The target is a DUF1643 domain-containing protein from Gluconobacter cerinus: GWGVMGMKAVISECGTYRYRLERTVGEGSKTVVWIMVNPSTADHQQDDATIRRLIGFTRRLGGGRLVVVNKFAFRATDVAELEDAVDPAGPDNESHIVAAMKEADLCVVGWGKLDKLPLSLRNAYDSVCKIAADIDMPLTCLAINKDGSPRHPLFVSSDAELLPWPAPTEGRP

The starting minibinder is: MSRRDRLDRELERLALRLSRELAAVSRRERRFTLAEVKAQAIIIFFNTIAIARSAGDSSPEARERIARRLVRRDFG

The two are predicted to dock like this:
Amino acid sequence: GWGVMGMKAVISECGTYRYRLERTVGEGSKTVVWIMVNPSTADHQQDDATIRRLIGFTRRLGGGRLVVVNKFAFRATDVAELEDAVDPAGPDNESHIVAAMKEADLCVVGWGKLDKLPLSLRNAYDSVCKIAADIDMPLTCLAINKDGSPRHPLFVSSDAELLPWPAPTEGRP
Amino acid sequence: MSRRDRLDRELERLALRLSRELAAVSRRERRFTLAEVKAQAIIIFFNTIAIARSAGDSSPEARERIARRLVRRDFG
Repeated sequence: GWGVMGMKAVISECGTYRYRLERTVGEGSKTVVWIMVNPSTADHQQDDATIRRLIGFTRRLGGGRLVVVNKFAFRATDVAELEDAVDPAGPDNESHIVAAMKEADLCVVGWGKLDKLPLSLRNAYDSVCKIAADIDMPLTCLAINKDGSPRHPLFVSSDAELLPWPAPTEGRP
Repeated sequence: MSRRDRLDRELERLALRLSRELAAVSRRERRFTLAEVKAQAIIIFFNTIAIARSAGDSSPEARERIARRLVRRDFG
């Protein structure tokens, strides 16, 4: 059992980082892994708007369990705050991303527009792509922004279809 | 195993089979790699479930119709 509402979080001892959030969200057999920018400030059993949106999408897709990991595990309300963090990803974060991808039936990315990030951090998602390639895990998203980034699920309609990510070249699915 | 789990497995098999059939033609024409076909089969599986649920009809017949439409759209 996953306790109340099936929730489990992996938070660093000092509380600075949330490496992983898990929720049982229905009876479906599939695990949907979401790779986002950074955790919201919700750190207990309450859902914030992002988590509620992910629950809805996971259920619509037939998933019974969702797992959220982030490129930056640093807990912040605004992504601009990541510039001030000494280590915005977090020392244990990459191992949590790898573990989540390995258990995924579907891996969805949704970290949002790159111009919201400090300049020094805008290529950070290359590591997520490398991990996915190394374990042969296809990445998907719900929409693609003009800059090629995967759109944050808060800004996607509830009936959006999954798309491959990054966008396929020339006529490929 | 629940009825939903059985139906989901049937849909996975259908999506993979249809994708392989189109991939065989596509490899002859060199349009798609095997990795691309496998990735798209996963996408078709989950989109089929989502579309069927939104339409209020998750029967095997509806899922097959939706999956075949998505295969034609994505590979055709």

The site combines a hydrophobic surface (target Leu61, Leu106, Pro138, Leu162 and Pro164) with charged residues (target Lys30, Arg60, Glu161 and Arg172). The binder meets it mainly through its second helix. Every structure and binding verdict here comes from computation rather than experiment.

Each mutant is built from and compared with the parent, the best design so far. Replaced residues are always the binder's, and the residues they touch are the target's.

Problem. The first mutant has glutamine in place of Arg4, phenylalanine in place of Ala39 and leucine in place of Phe75. Arg4 grazes Glu27 and Gly28, Ala39 rests on Pro138, and Phe75 has no lasting contact. Is it predicted to be affinity-enhancing, affinity-reducing or neutral?

Solution. Affinity-reducing. The binder adopts a different pose, with Phe39 against target Lys30, Leu61 and Leu106 instead of Pro138. No single replacement can be blamed.

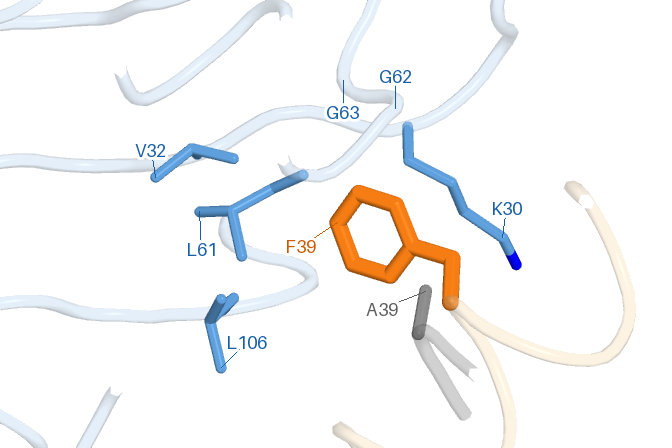
Phenylalanine in place of Ala39 near target Lys30, Leu61 and Leu106, with the old binder overlaid on the new pose (old side chain gray, new orange, target blue). Throughout, dashed lines are the polar contacts of just the one model drawn; the text counts only contacts that most of the models share.

Problem. Arg31 brushes Gly171 and Arg172, Ile43 packs against Thr140, Leu162 and Pro164, and Phe45 lies against Lys30. How do phenylalanine, methionine and alanine in their respective places look for binding?

Solution. Very poor; predicted binding deteriorates sharply, and no reliable pose emerges. Removing the Phe45 ring and reshaping position 43 may both cost packing.

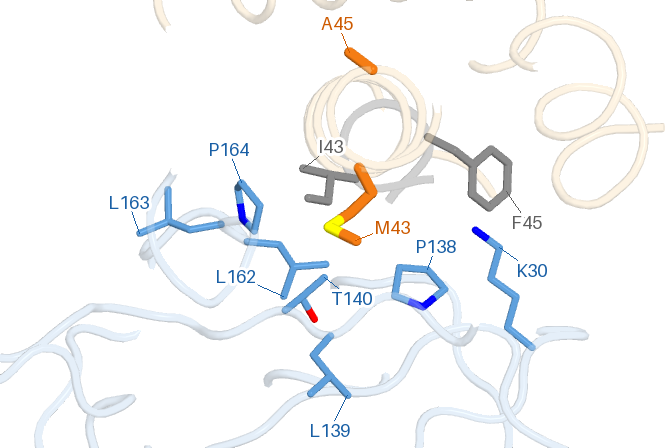
Methionine in place of Ile43 and alanine in place of Phe45, with target Lys30, Thr140 and Leu162.

Problem. Tighter or looser binding with tryptophan alone in place of Ala39, which touches Pro138?

Solution. Tighter, by prediction, and this mutant becomes the parent. Trp39 still meets target Pro138, and its broad ring probably covers more of the proline than a methyl group can.

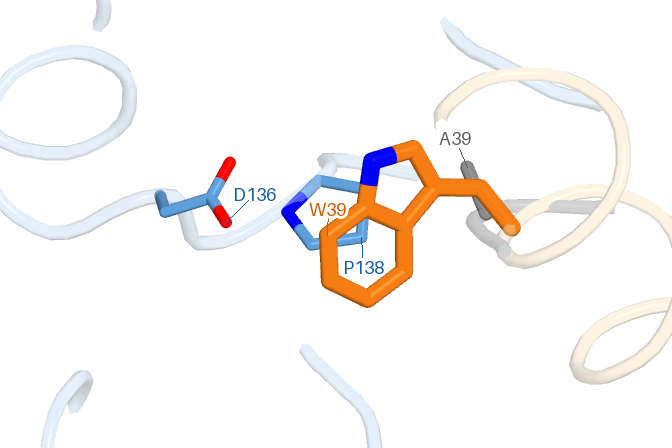
Tryptophan in place of Ala39, with target Asp136 and Pro138.

Problem. Arg30 grazes Arg172, Ala50 sits against Arg60, and Arg73 forms a salt bridge with Glu161. What happens with glycine, proline and lysine in their respective places?

Solution. Predicted binding gets much weaker. Pro50 still touches target Arg60, but binder Arg53 and Ser54 lose their hold on it, and Lys73 makes no salt bridge. Proline may distort the helix, compounding the lost charge pair.

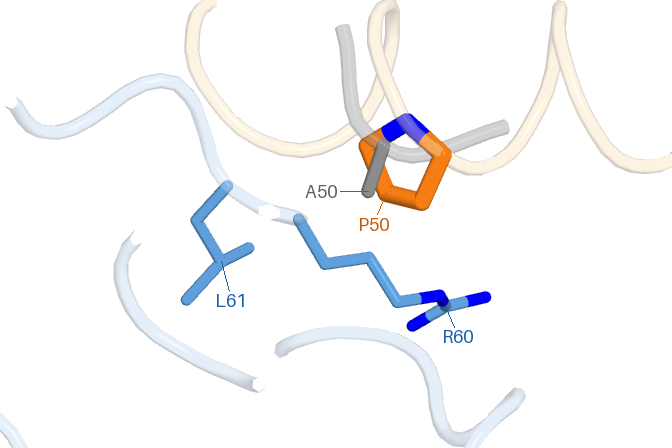
Proline in place of Ala50, with target Arg60 and Leu61.

Problem. Take phenylalanine in place of Arg4 (near Glu27 and Gly28), threonine in place of Ile49 (against Leu61) and isoleucine in place of Ala50 (against Arg60). How would you classify this mutant?

Solution. Affinity-reducing, as modelled. Ile50 reaches target Leu61, but Thr49 only skims it. The pose shifts, and binder Glu12 loses its salt bridge to target Lys30. Smaller, polar threonine probably covers the leucine less well.

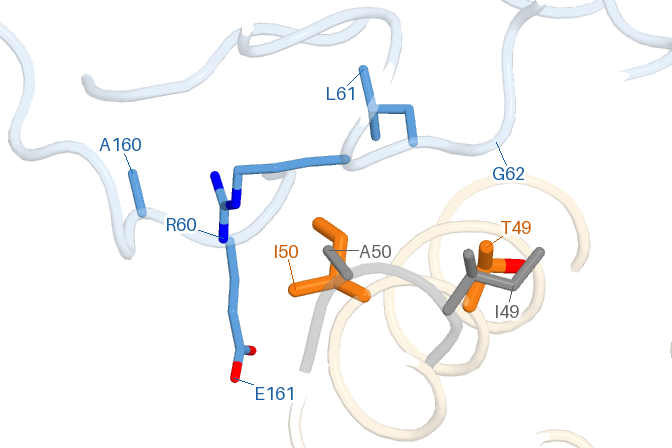
Isoleucine in place of Ala50 and threonine in place of Ile49, with target Arg60 and Leu61.

Problem. This mutant has glutamate in place of Arg4, phenylalanine in place of both Arg31 and Asn47, and lysine in place of Arg53. Arg4 and Arg31 make glancing contacts, and Arg53 leans on Arg60. Asn47 packs against Glu161 and Leu162 and hydrogen-bonds to the Leu162 backbone. How does it look?

Solution. Very poor in the prediction, with no dependable pose. Phenylalanine cannot make the asparagine's hydrogen bond, a plausible cause among several.

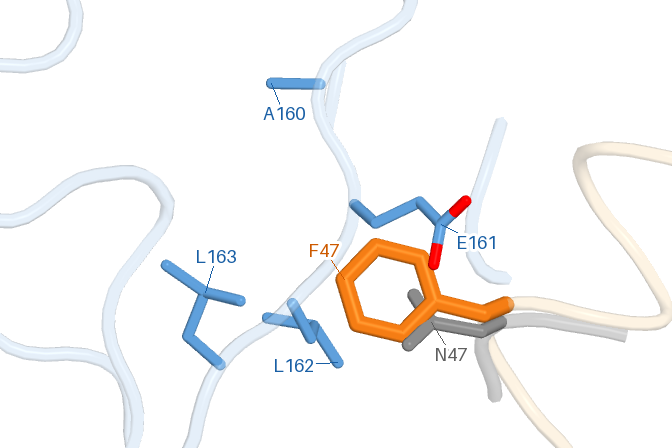
Phenylalanine in place of Asn47, overlaid on the parent's pose near target Glu161 and Leu162.

Problem. Asp5 hydrogen-bonds to Ser29, Asn47 bonds to the Leu162 backbone, and Arg53 contacts Arg60. Tighter or looser with serine, leucine and tyrosine in their respective places?

Solution. Far looser, the prediction says, and the placement is uncertain. Asn47 is again lost, although the other replacements could also contribute.

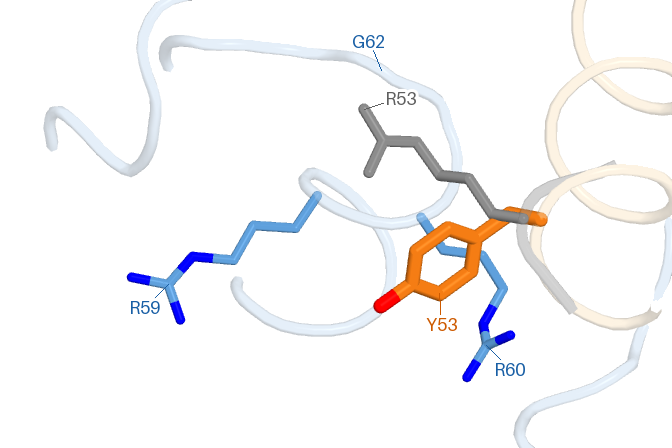
Tyrosine in place of Arg53, overlaid on the parent's pose near target Arg59 and Arg60.

Problem. What happens with leucine in place of Arg4, tyrosine in place of Arg31 and isoleucine in place of Ala50? The arginines make only light contacts, while Ala50 meets Arg60.

Solution. Computed binding gets much weaker. Leu4 has no stable partner, Tyr31 grazes target Arg172, and Ile50 adds contact with target Leu61. These contacts do not explain the drop, though every larger residue tried at position 50 accompanies a loss.

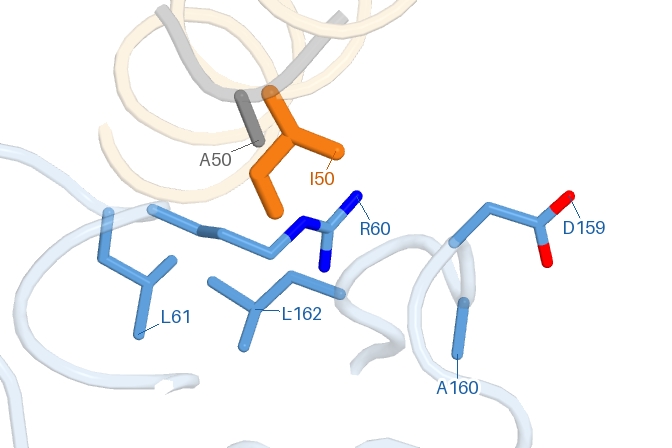
Isoleucine in place of Ala50, with target Arg60, Leu61 and Leu162.

Problem. Asp5 bonds to Ser29, while Arg30, Gln40 and Leu70 lightly touch Arg172, Pro164 and Glu161, respectively. Classify the mutant with asparagine, methionine, tyrosine and lysine in those places, in that order.

Solution. Predicted to be affinity-reducing. Met30 packs against target Gly171 and Arg172, Tyr40 bonds to the target Pro173 backbone, and Lys70 pairs with target Glu161. However, the first helix loses its links to target Ser29 and Lys30, which may outweigh those gains.

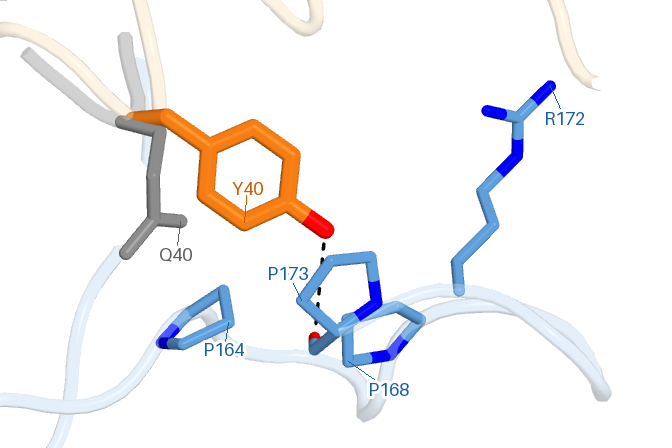
Tyrosine in place of Gln40, with target Pro164, Arg172 and Pro173.

Problem. How does leucine alone in place of Asn47, the partner of Glu161 and Leu162, look for binding?

Solution. Very poor; predicted binding falls steeply and no credible pose remains. Leucine is similar in size but has no amide, so the hydrogen bond to the target backbone is probably essential. This also fits both earlier mutants lacking Asn47.

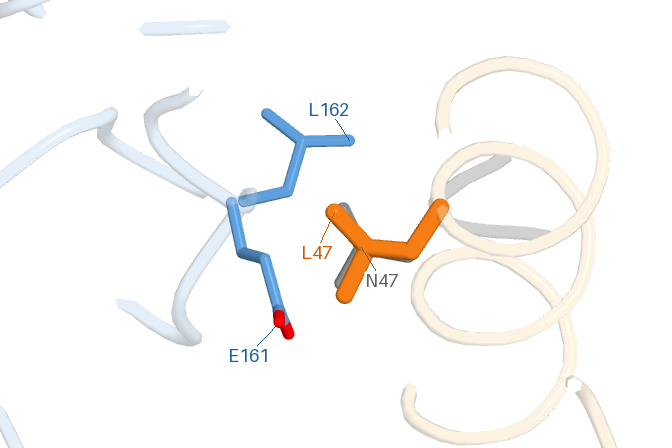
Leucine in place of Asn47, overlaid on the parent's pose near target Glu161 and Leu162.

Problem. Phe46 nestles among Lys30, Leu61, Asp105 and Leu106, whereas Arg30, Gln40 and Leu70 make slight contacts. Tighter or looser with leucine in place of Phe46, asparagine in place of Arg30, methionine in place of Gln40 and tryptophan in place of Leu70?

Solution. Much looser by computation, without a trustworthy pose. Leucine may underfill the space the ring occupies, but its effect is not isolated.

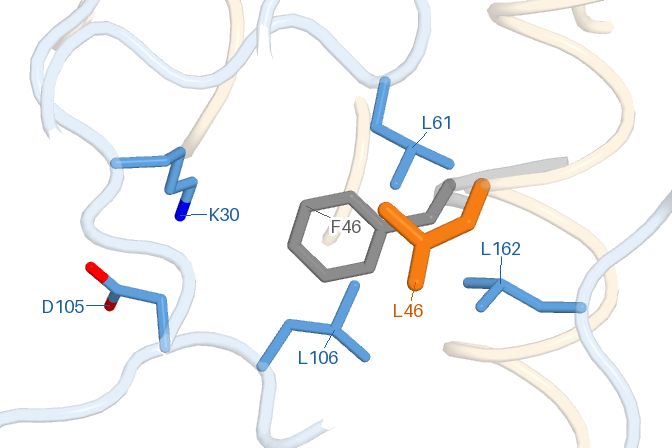
Leucine in place of Phe46, overlaid on the parent's pose near target Lys30, Leu61 and Leu106.

Problem. What happens with glutamine in place of Asp5, asparagine in place of Arg53 and leucine in place of Arg73? The original residues engage Ser29, Arg60 and Glu161, respectively.

Solution. Modelled binding weakens greatly, and the binder finds no convincing position. Leucine cannot form a salt bridge, and asparagine may be too short to reach target Arg60.

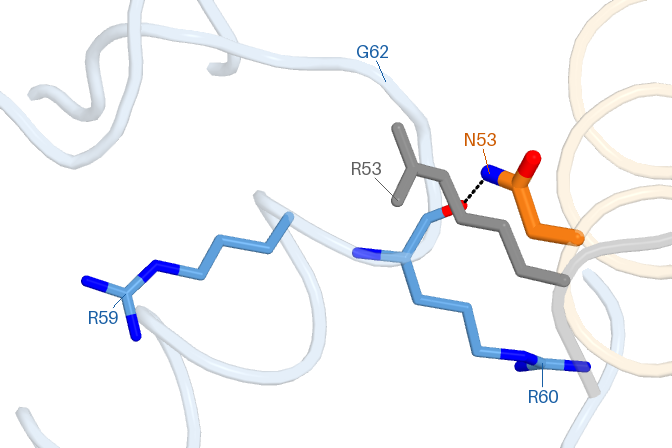
Asparagine in place of Arg53, with target Arg59 and Arg60.

Problem. Now classify histidine in place of Asp5, again with asparagine in place of Arg53 and leucine in place of Arg73, affecting the same contacts.

Solution. Strongly affinity-reducing in the prediction, again with no reliable pose. The shared arginine replacements may be responsible, but both mutants also lack Asp5.

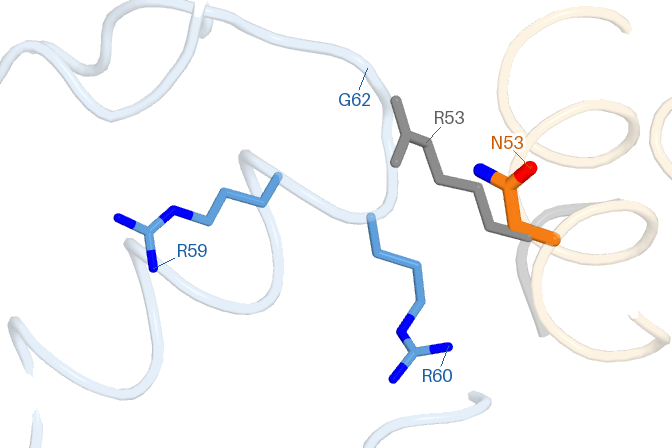
Asparagine in place of Arg53, overlaid on the parent's pose near target Arg59 and Arg60.

Problem. Gln40 grazes Pro164, Ile42 has no persistent contact, Ile43 packs against Thr140, Leu162 and Pro164, and Ile51 brushes Glu161. How do leucine, lysine, valine and arginine in their respective places look?

Solution. Promising: predicted binding improves, and all four carry into the new parent. Leu40 packs against target Pro164, and Val43 keeps Leu162 and Pro164. Lys42 bonds to the target Asp105 backbone and lies along Leu106, while Arg51 forms a salt bridge with target Glu161. The added polar links plausibly help, though the credit cannot be divided.

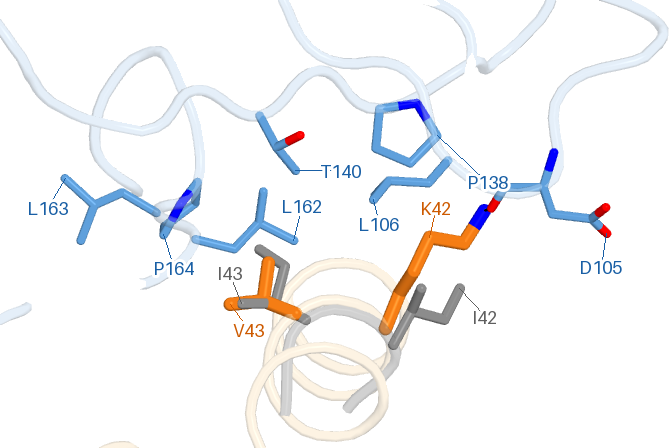
Valine in place of Ile43 and lysine in place of Ile42, with target Asp105, Leu106 and Leu162.

Problem. Trp39 now touches Pro138, Pro164, Trp165 and Pro166 and bonds to the Leu139 backbone, while Leu22 and Arg65 have no steady partners. Tighter or looser with phenylalanine in place of Trp39 and glutamate in place of the other two?

Solution. Tighter, as predicted, and all three are kept. Phe39 sits against target Pro138, Thr140 and Pro164, and binder Phe32 and Phe46 gain packing on target Pro173 and Lys30, respectively. The smaller ring may seat better here, and the tryptophan's hydrogen bond appears dispensable. Neither glutamate holds the target, so contacts do not reveal their role.

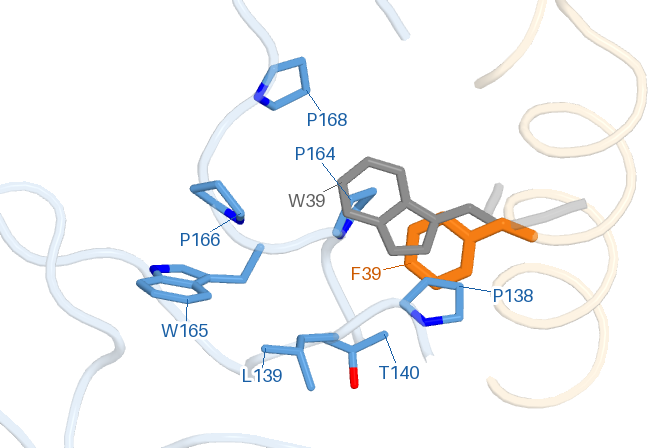
Phenylalanine in place of Trp39, with target Pro138, Thr140 and Pro164.

This last mutant is the best overall, predicted to bind far better than the start: MSRRDRLDRELERLALRLSREEAAVSRRERRFTLAEVKFLAKVIFFNTIARARSAGDSSPEAREEIARRLVRRDFG

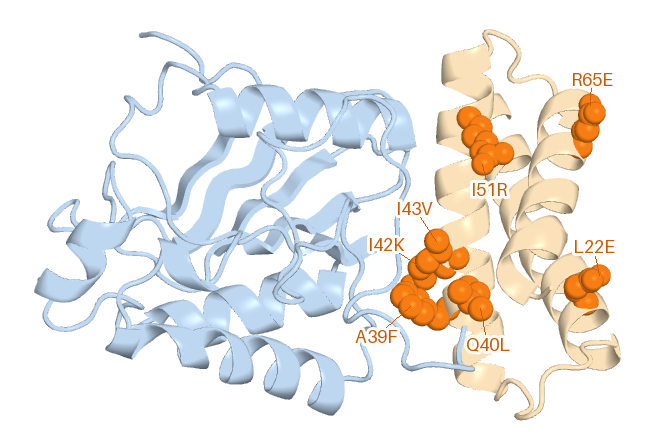
The final complex, with the target pale blue, the binder pale orange and changed side chains as orange spheres.

The predictions favor a second helix that combines hydrophobic packing with precise polar contacts. The clearest evidence supports binder Asn47, bonded to the target Leu162 backbone, and an aromatic ring at binder position 39 over target Pro138. Evidence from combined replacements favors binder Phe45 and Phe46 near target Lys30, Ile49 on target Leu61, leucine at 40, valine at 43 and small alanine at 50.

Around that core, the favored design has binder Lys42 at the target Asp105 backbone, Arg51 and Arg73 at target Glu161, and Arg53 along target Arg60. Binder Asp5 and Glu12 tie the first helix to target Ser29 and Lys30. The predictions argue against hydrophobic residues at 47 and, less firmly, against proline or bulk at 50, shrinking 45, 46 or 49, and trading established polar links for new peripheral contacts.